Client: The target is a DUF1653 domain-containing protein from Microbacterium: MSDPRFELRKATDSEWLVLDHKYTADDSRQTVACVYQVDAVEVDVVWMRDLPLANCYMSADDVLADVRRFYATPDRTTSPIAIPHRPPFATA

The starting nanobody is: QVQLVESGGGLVQAGGSLRLSCAASGFTYSLAMMAWFRRAPGKEREFVAYINPAFGLIEYTDSVKGRFTISRDHAKNTVSLQMNSLRPEDTAVYYCAKLRNVASLSANYWGQGTRVTVSA

Computed backbone of the complex, before any changes:
């Protein structure tokens, strides 16, 4: 079994936490996001970190997957790539 | 759809107490991340406290720690702010909000505000 850094933990019938096991349970940084069921096909996300990720997903599993992809993506500061002009997320 | 209605503001002498209440409606059973903010005269809005009662997440801004208590009532779908040992610098309009991002303190719904005046 892989030892996933991130866990989706169901708290109620309609609510989940995304946890980062880099931190212990008594550290508030362990919680990455709170996820809430809005309707059958939509969950809403409250982020505890300033991540450039969406606030609306189709399911709580999709939130966990997106967090895992974000943290698995290497920082590109060490490998120059001709990056298109991408404006900063949500500002400008 | 989502509505937040604050109450409980008023005039109080320094050292006194007030209890603010926020009635929430238009979303599911679980209160999301709910917060209190305040805007003092001539100042920008500042964070006061947030709570997620489903996950036990509670935080306060440093200037109110030990004096203010945020709490919830599941049966009434309300969020409250008990304010003790009030000081003149607590004078502000207090707003209830539903947060979208805690790290940036971004909210997607706001109440109308309730005024608190603390006299010396």
């Amino acid at each position: 079994m892989s030892d996933p850094r991130f866990e989706l933990r169901k708290a109620t019938d309609s609510e989940w936490l995304v946890l980062d096991h880099k931190y212990t349970a008594d550290d508030s940084r362990q919680t990455v996001a709170c996820v809430y069921q809005v309707d059958a096909v939509e969950v809403d996300v409250v982020w505890m970190r300033d991540l450039p990720l969406a606030n609306c997903y189709m399911s709580a599993d999709d939130v966990l997957a997106d967090v895992r992809r974000f943290y698995a993506t290497p920082d590109r500061t060490t490998s120059p790539i001709a990056i298109p002009h991408r404006p900063p997320f949500a500002t400008a | 759809q989502v509505q937040l209605v604050e109450s409980g503001g008023g005039l109080v002498q320094a050292g006194g107490s007030l209890r603010l209440s926020c009635a929430a409606s238009g979303f599911t059973y679980s209160l999301a991340m709910m917060a209190w903010f305040r805007r003092a005269p001539g100042k920008e809005r500042e964070f006061v406290a947030y709570i997620n009662p489903a996950f036990g997440l509670i935080e306060y801004t440093d200037s109110v720690k030990g004096r203010f208590t945020i709490s919830r009532d599941h049966a009434k779908n309300t969020v409250s702010l008990q304010m003790n040992s009030l000081r003149p610098e607590d004078t502000a309009v207090y707003y209830c909000a539903k947060l979208r991002n805690v790290a940036s303190l971004s909210a997607n719904y706001w109440g109308q505000g309730t005024r608190v005046t603390v006299s010396a």

Consultant: All the structures and outcomes here are computed predictions, not measurements.

Client: What does Y29->S in CDR1 do?

Consultant: The mutant is predicted to bind more tightly than the start. Binder Y29 has no stable target contact, while serine grazes target Y36 and Q37, and binder T28 now rests against target V38. Removing the ring may let the loop settle closer. This mutant becomes the template, the best design so far, on which edits are made.

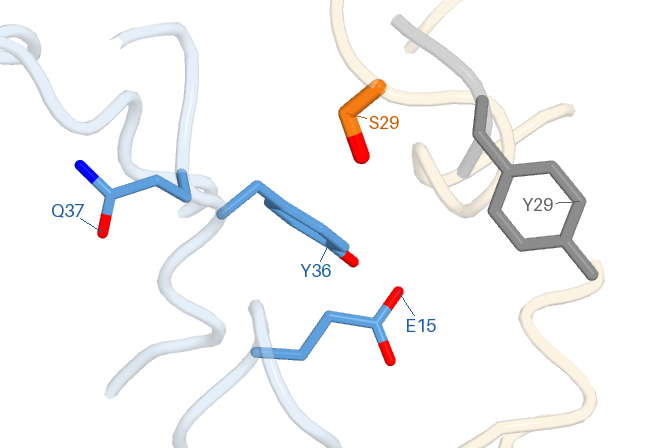
Y29->S near target E15, Y36 and Q37, with the old side chain gray, the new one orange and target residues blue. The close-ups each come from a single predicted structure, whose polar contacts are dashed; the discussion ignores those that don't recur across predictions.

Client: What about M33->V in CDR1, with R100->N and N101->F in CDR3?

Consultant: That scores far below the template. Before the edits, binder M33 touches target V46, binder R100 pairs its backbone with that of target W47, and binder N101 lies against W47 while hydrogen-bonding to the backbone of target R49. The mutant has no reliable predicted pose, and no single edit can be blamed.

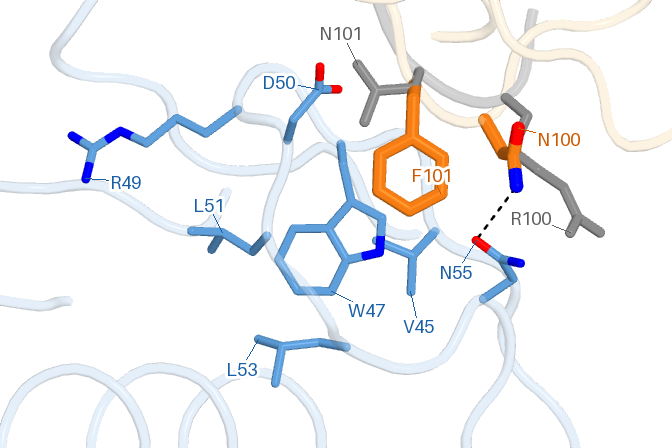
N101->F and R100->N near target W47, R49 and N55.

Client: And V102->E in CDR3?

Consultant: By the model, it is much less likely to bind. Binder V102 makes a backbone hydrogen bond with target W47 and leans on target M48. The mutant cannot be placed with confidence, but a charged carboxylate is plausibly a poor neighbour for that greasy methionine.

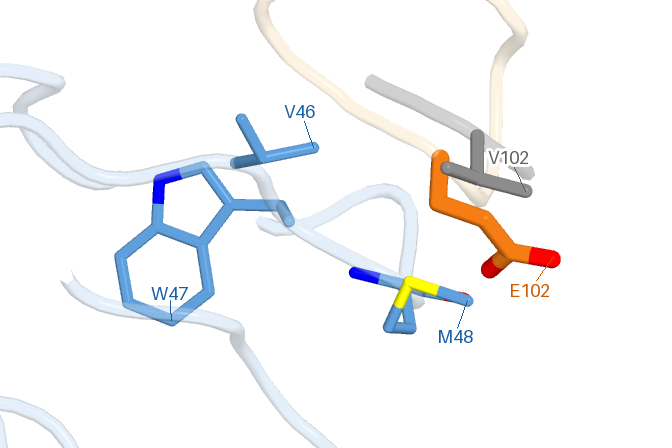
V102->E, laid onto the template's pose, near target V46, W47 and M48.

Client: How does F55->W in CDR2 fare?

Consultant: It is predicted to bind more weakly. Binder F55 covers target A11, E15, W16, L17, C34 and Y36. Tryptophan keeps only L17 and adds a hydrogen bond to target T31, while the pose moves and binder T28 leaves target V38. The larger ring may not fit the same patch.

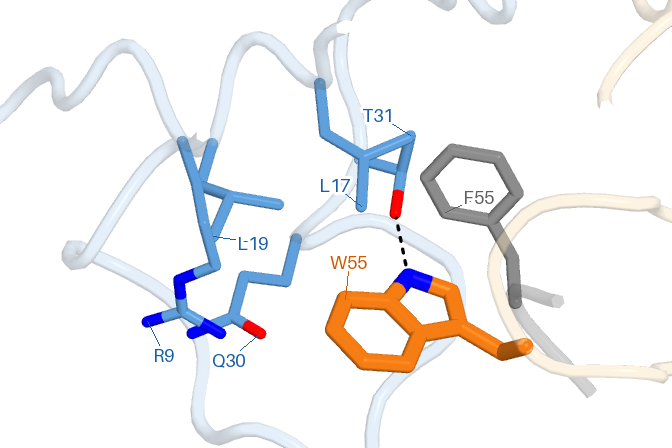
F55->W near target L17, Q30 and T31.

Client: Suppose M33->V, F55->M and R100->H go in together.

Consultant: This mutant scores far above the template and takes its place. Binder V33 still touches target V46, and the flexible M55 settles on target T31 and C34. Binder H100 keeps arginine's backbone bond to target W47 and its contact with target N55, adding a hydrogen bond to that asparagine.

The nanobody also repositions. Its S29 and the backbone of its S30 hydrogen-bond to target E15, and S29 lies against target Y36, while binder T28 loses target V38 and binder N52 loses its bond to Y36. The new polar contacts may help, but the gain belongs to the edits as a group.

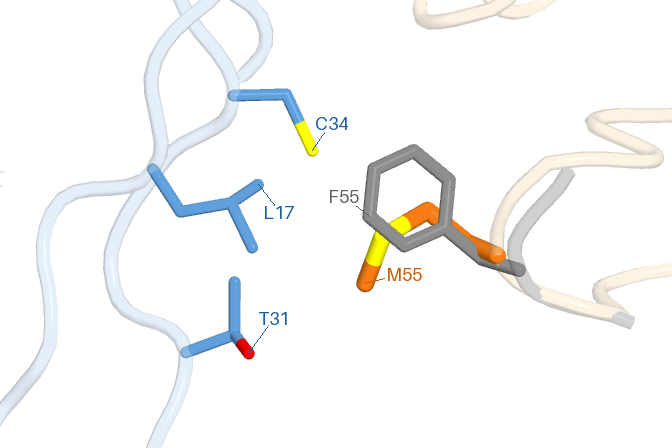
F55->M near target L17, T31 and C34.

Client: What happens with L99->F in CDR3?

Consultant: Predicted binding is much worse. Binder L99 only brushes target V46, and the mutant has no dependable pose, so the contacts don't explain the loss.

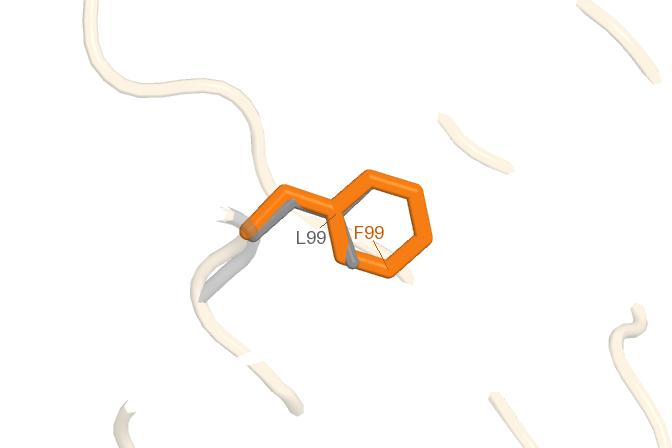
L99->F, laid onto the template's pose, with no target residue close enough to draw.

Client: And H100->Y?

Consultant: It scores far below the template. Tyrosine keeps the backbone bond to target W47 and still touches target N55, but the hydrogen bond to N55 is gone. Elsewhere, binder M55 trades target C34 for M48, and binder S30 gains a bond to target E15. Histidine's compact ring may put a polar atom where the longer tyrosine cannot.

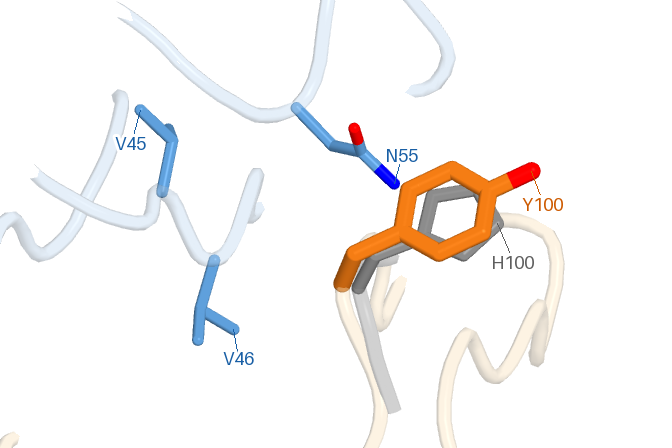
H100->Y near target V45, V46 and N55.

Client: What does N52->L in CDR2 do?

Consultant: The mutant is predicted to bind better and becomes the template. Binder N52 has had no steady partner since the pose moved, whereas leucine reaches target M48. Pairing two nonpolar side chains probably outweighs what is lost: the backbone bond from binder S30 to target E15, and binder M55's contact with target C34.

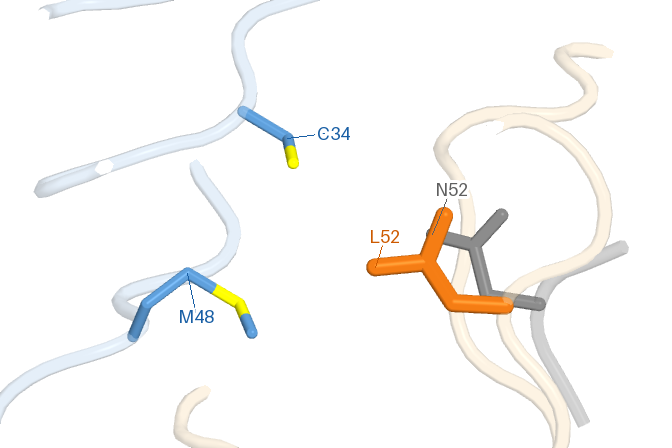
N52->L near target C34 and M48.

Client: How about A103->L in CDR3?

Consultant: The model makes this one much less likely to bind. Binder A103 sits against R49 and D50 in a target loop. Leucine yields no trustworthy pose, perhaps because a site that suits a methyl group cannot take a branched chain.

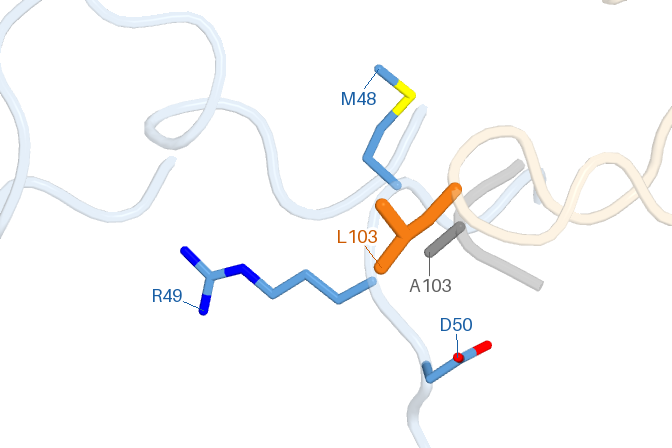
A103->L near target M48, R49 and D50.

Client: What if A32->Y in CDR1 is combined with H100->R and V102->P?

Consultant: Binding is predicted to be far weaker, with no reliable pose. In the template, binder A32 touches target Y36, while binder H100 and V102 both pair with the backbone of target W47. Proline has no amide hydrogen and restricts the backbone, so it could disrupt that pairing, though its effect is not isolated.

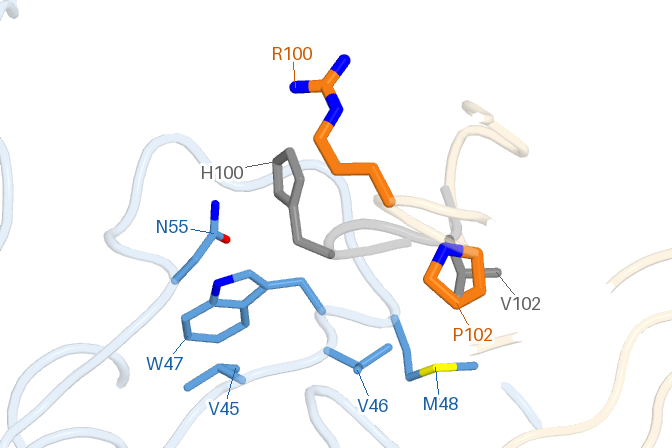
V102->P and H100->R near target W47, M48 and N55.

Client: And S29->P, L31->N and A32->V, all in CDR1?

Consultant: Together they score far below the template. There, binder S29 hydrogen-bonds to target E15, binder L31 covers target E15, L17 and C34, and binder A32 meets target Y36. Proline removes the hydroxyl, asparagine makes a greasy side chain polar, and valine adds bulk. Any of these could matter, and the mutant's placement is too uncertain to say which.

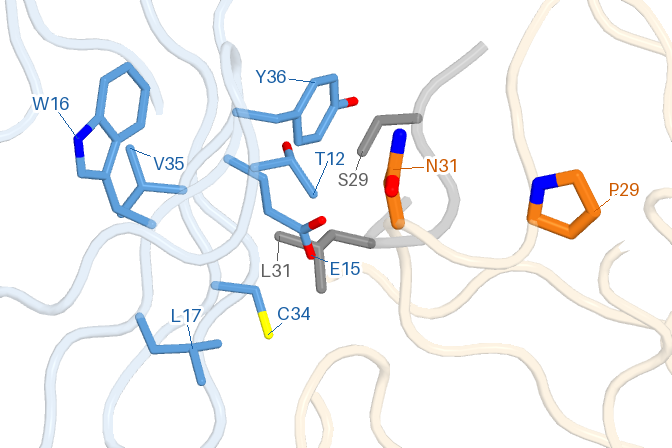
L31->N and S29->P near target E15, L17, C34 and Y36.

Client: What comes of L31->R with the CDR3 edits L99->I and N108->D?

Consultant: This mutant is much less likely to bind, by the model, and has no convincing pose. Binder L99 has little target contact and binder N108 none that lasts. Arginine would bring a charge to where binder L31 meets target L17 and C34, which makes it a suspect, but the large effect of L99->F warns against dismissing the other edits.

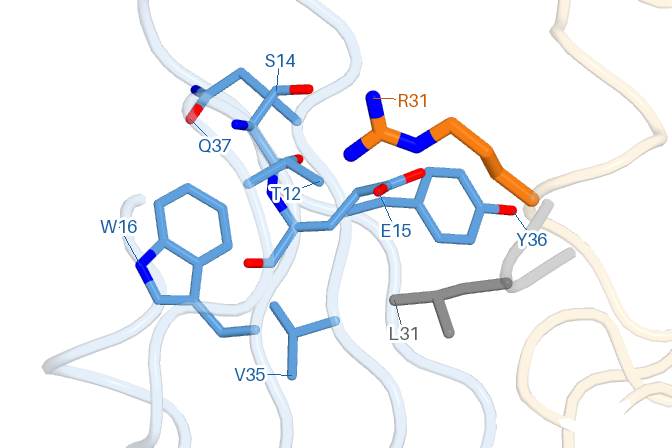
L31->R, laid onto the template's pose, near target E15, W16 and Y36.

Client: What about A32->I alone?

Consultant: It is predicted to bind much more weakly. Isoleucine touches target Y36 as alanine does, and binder S30 and L31 even gain hydrogen bonds to target E15. The contacts don't account for the drop, although the space beside Y36 may favor a small residue.

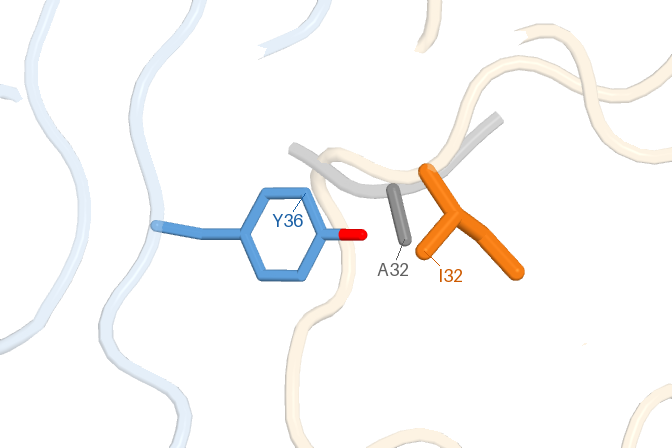
A32->I beside target Y36.

Client: How do L31->F, A32->P and H100->R fare together?

Consultant: They score far below the template. The pose changes, leaving binder F31 just skimming target E15 and Y36, without leucine's contacts to target L17 and C34. Binder P32 hardly reaches Y36. Binder R100 hydrogen-bonds to target W47 and N55, and some contacts form elsewhere, but binder S29 and K98 lose their hydrogen bonds to target E15 and Y36, and binder A103 leaves target D50. A poorly seated CDR1 may be the cause.

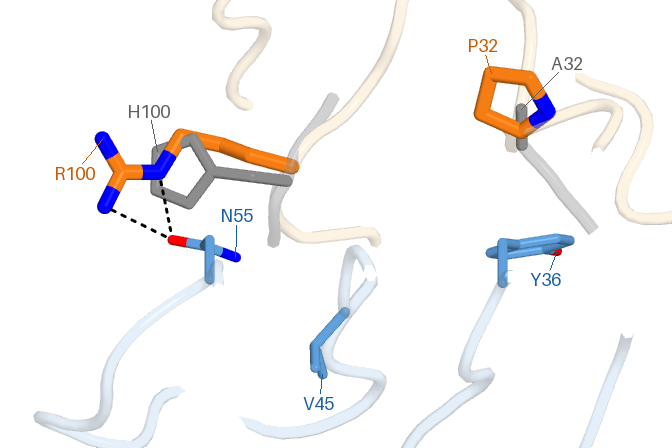
H100->R and A32->P near target Y36, V45 and N55.

Client: And A103->F?

Consultant: The prediction is much worse binding. Like alanine, phenylalanine lies against target R49 and D50, and binder S29 and S30 gain contacts with target E15, so no lost contact explains it. Taken with A103->L, it suggests that bulk is unwelcome here.

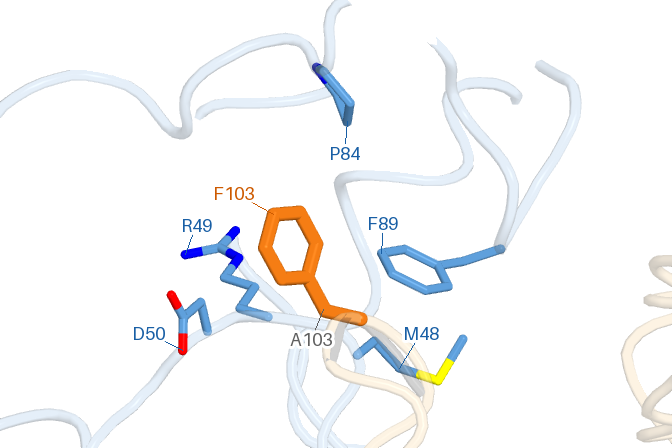
A103->F near target M48, R49 and D50.

Client: What does K98->L in CDR3 do?

Consultant: It scores about level with the template, which keeps its lysine. Binder K98 forms a salt bridge with target D44 and a hydrogen bond to target Y36. Leucine gives up both and merely brushes Y36, while binder S29 and S30 gain contacts with target E15. Those gains may compensate, or lysine's bonds may only just repay the cost of shedding water.

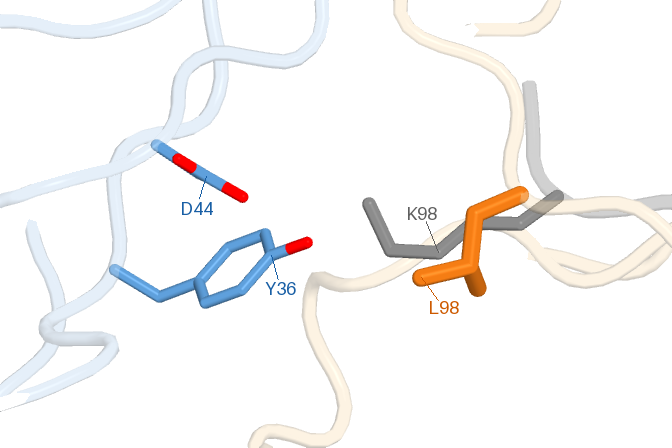
K98->L near target Y36 and D44.

Client: Suppose the edits are A32->Y, M55->F and H100->R.

Consultant: By the model, binding is far less likely, and no firm pose emerges. The template's A32, M55 and H100 meet target Y36, T31 and N55 respectively. Two edits restore starting residues, and the other puts a large ring at binder position 32. Crowding there would agree with A32->I, but the effects cannot be separated.

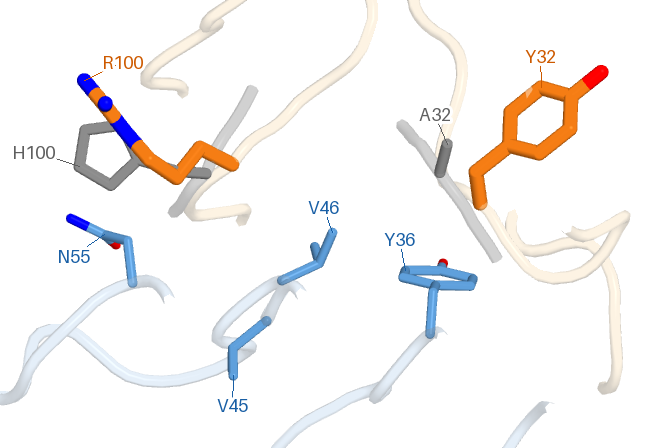
H100->R and A32->Y near target Y36, V46 and N55.

Client: And K98->H, V102->L and A103->W?

Consultant: That mutant is predicted to bind much more weakly. Binder H98 keeps the hydrogen bond to target Y36 but not the salt bridge to D44. Binder L102 retains valine's contacts and adds target V46, and binder W103 reaches target A82 and P88 as well as R49 and D50. However, the pose moves and binder N101 comes off target W47. The larger side chains may displace the loop even as they touch more of the target.

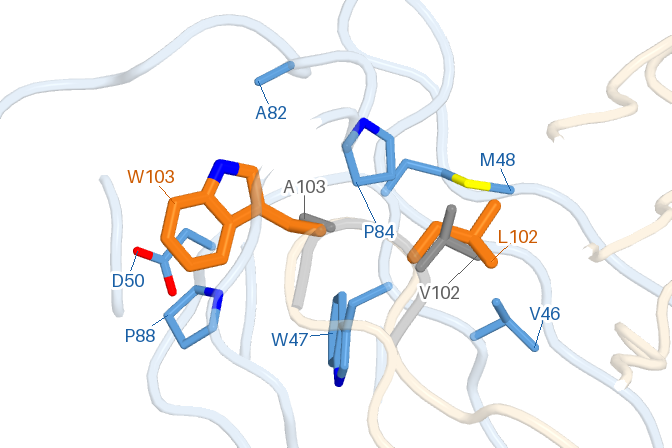
A103->W and V102->L near target V46, W47, M48, D50, A82 and P88.

Client: Which design ranks highest overall?

Consultant: The template carrying Y29->S, M33->V, N52->L, F55->M and R100->H. It is predicted to bind far better than the start, with a confidently modelled interface. Its sequence is: QVQLVESGGGLVQAGGSLRLSCAASGFTSSLAVMAWFRRAPGKEREFVAYILPAMGLIEYTDSVKGRFTISRDHAKNTVSLQMNSLRPEDTAVYYCAKLHNVASLSANYWGQGTRVTVSA

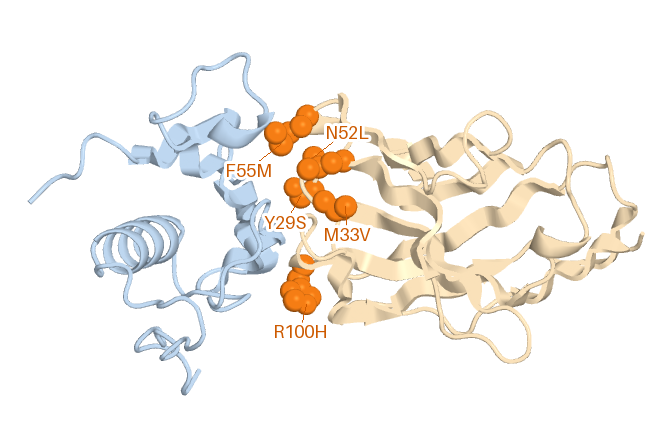
The whole final complex, with the target pale blue, the binder pale orange and side chains that differ from the start as orange spheres.

Client: So what does this target want from a binder?

Consultant: The predictions favor a CDR3 that pairs its backbone with target W47 through binder positions 100 and 102. They favor histidine at 100, hydrogen-bonded to target N55, valine at 102 beside target M48, and a small alanine at 103 against target R49 and D50. Binder N101 supports this stretch by contacting target W47 and R49.

In CDR1, they favor serine at 29 near target E15 and alanine at 32 against target Y36. In CDR2, they favor leucine at 52 against target M48. The best design also has nonpolar L31 on target L17 and C34, its V33 on target V46 and its M55 on target T31, though those choices are only compared within combined edits. Binder K98's salt bridge appears dispensable.

The predictions argue against bulk at binder positions 32 and 103, glutamate at 102, tyrosine at 100, tryptophan at 55 and phenylalanine at 99. Modest side chains that preserve the backbone pairing generally score above larger ones, even when the larger ones touch more of the target.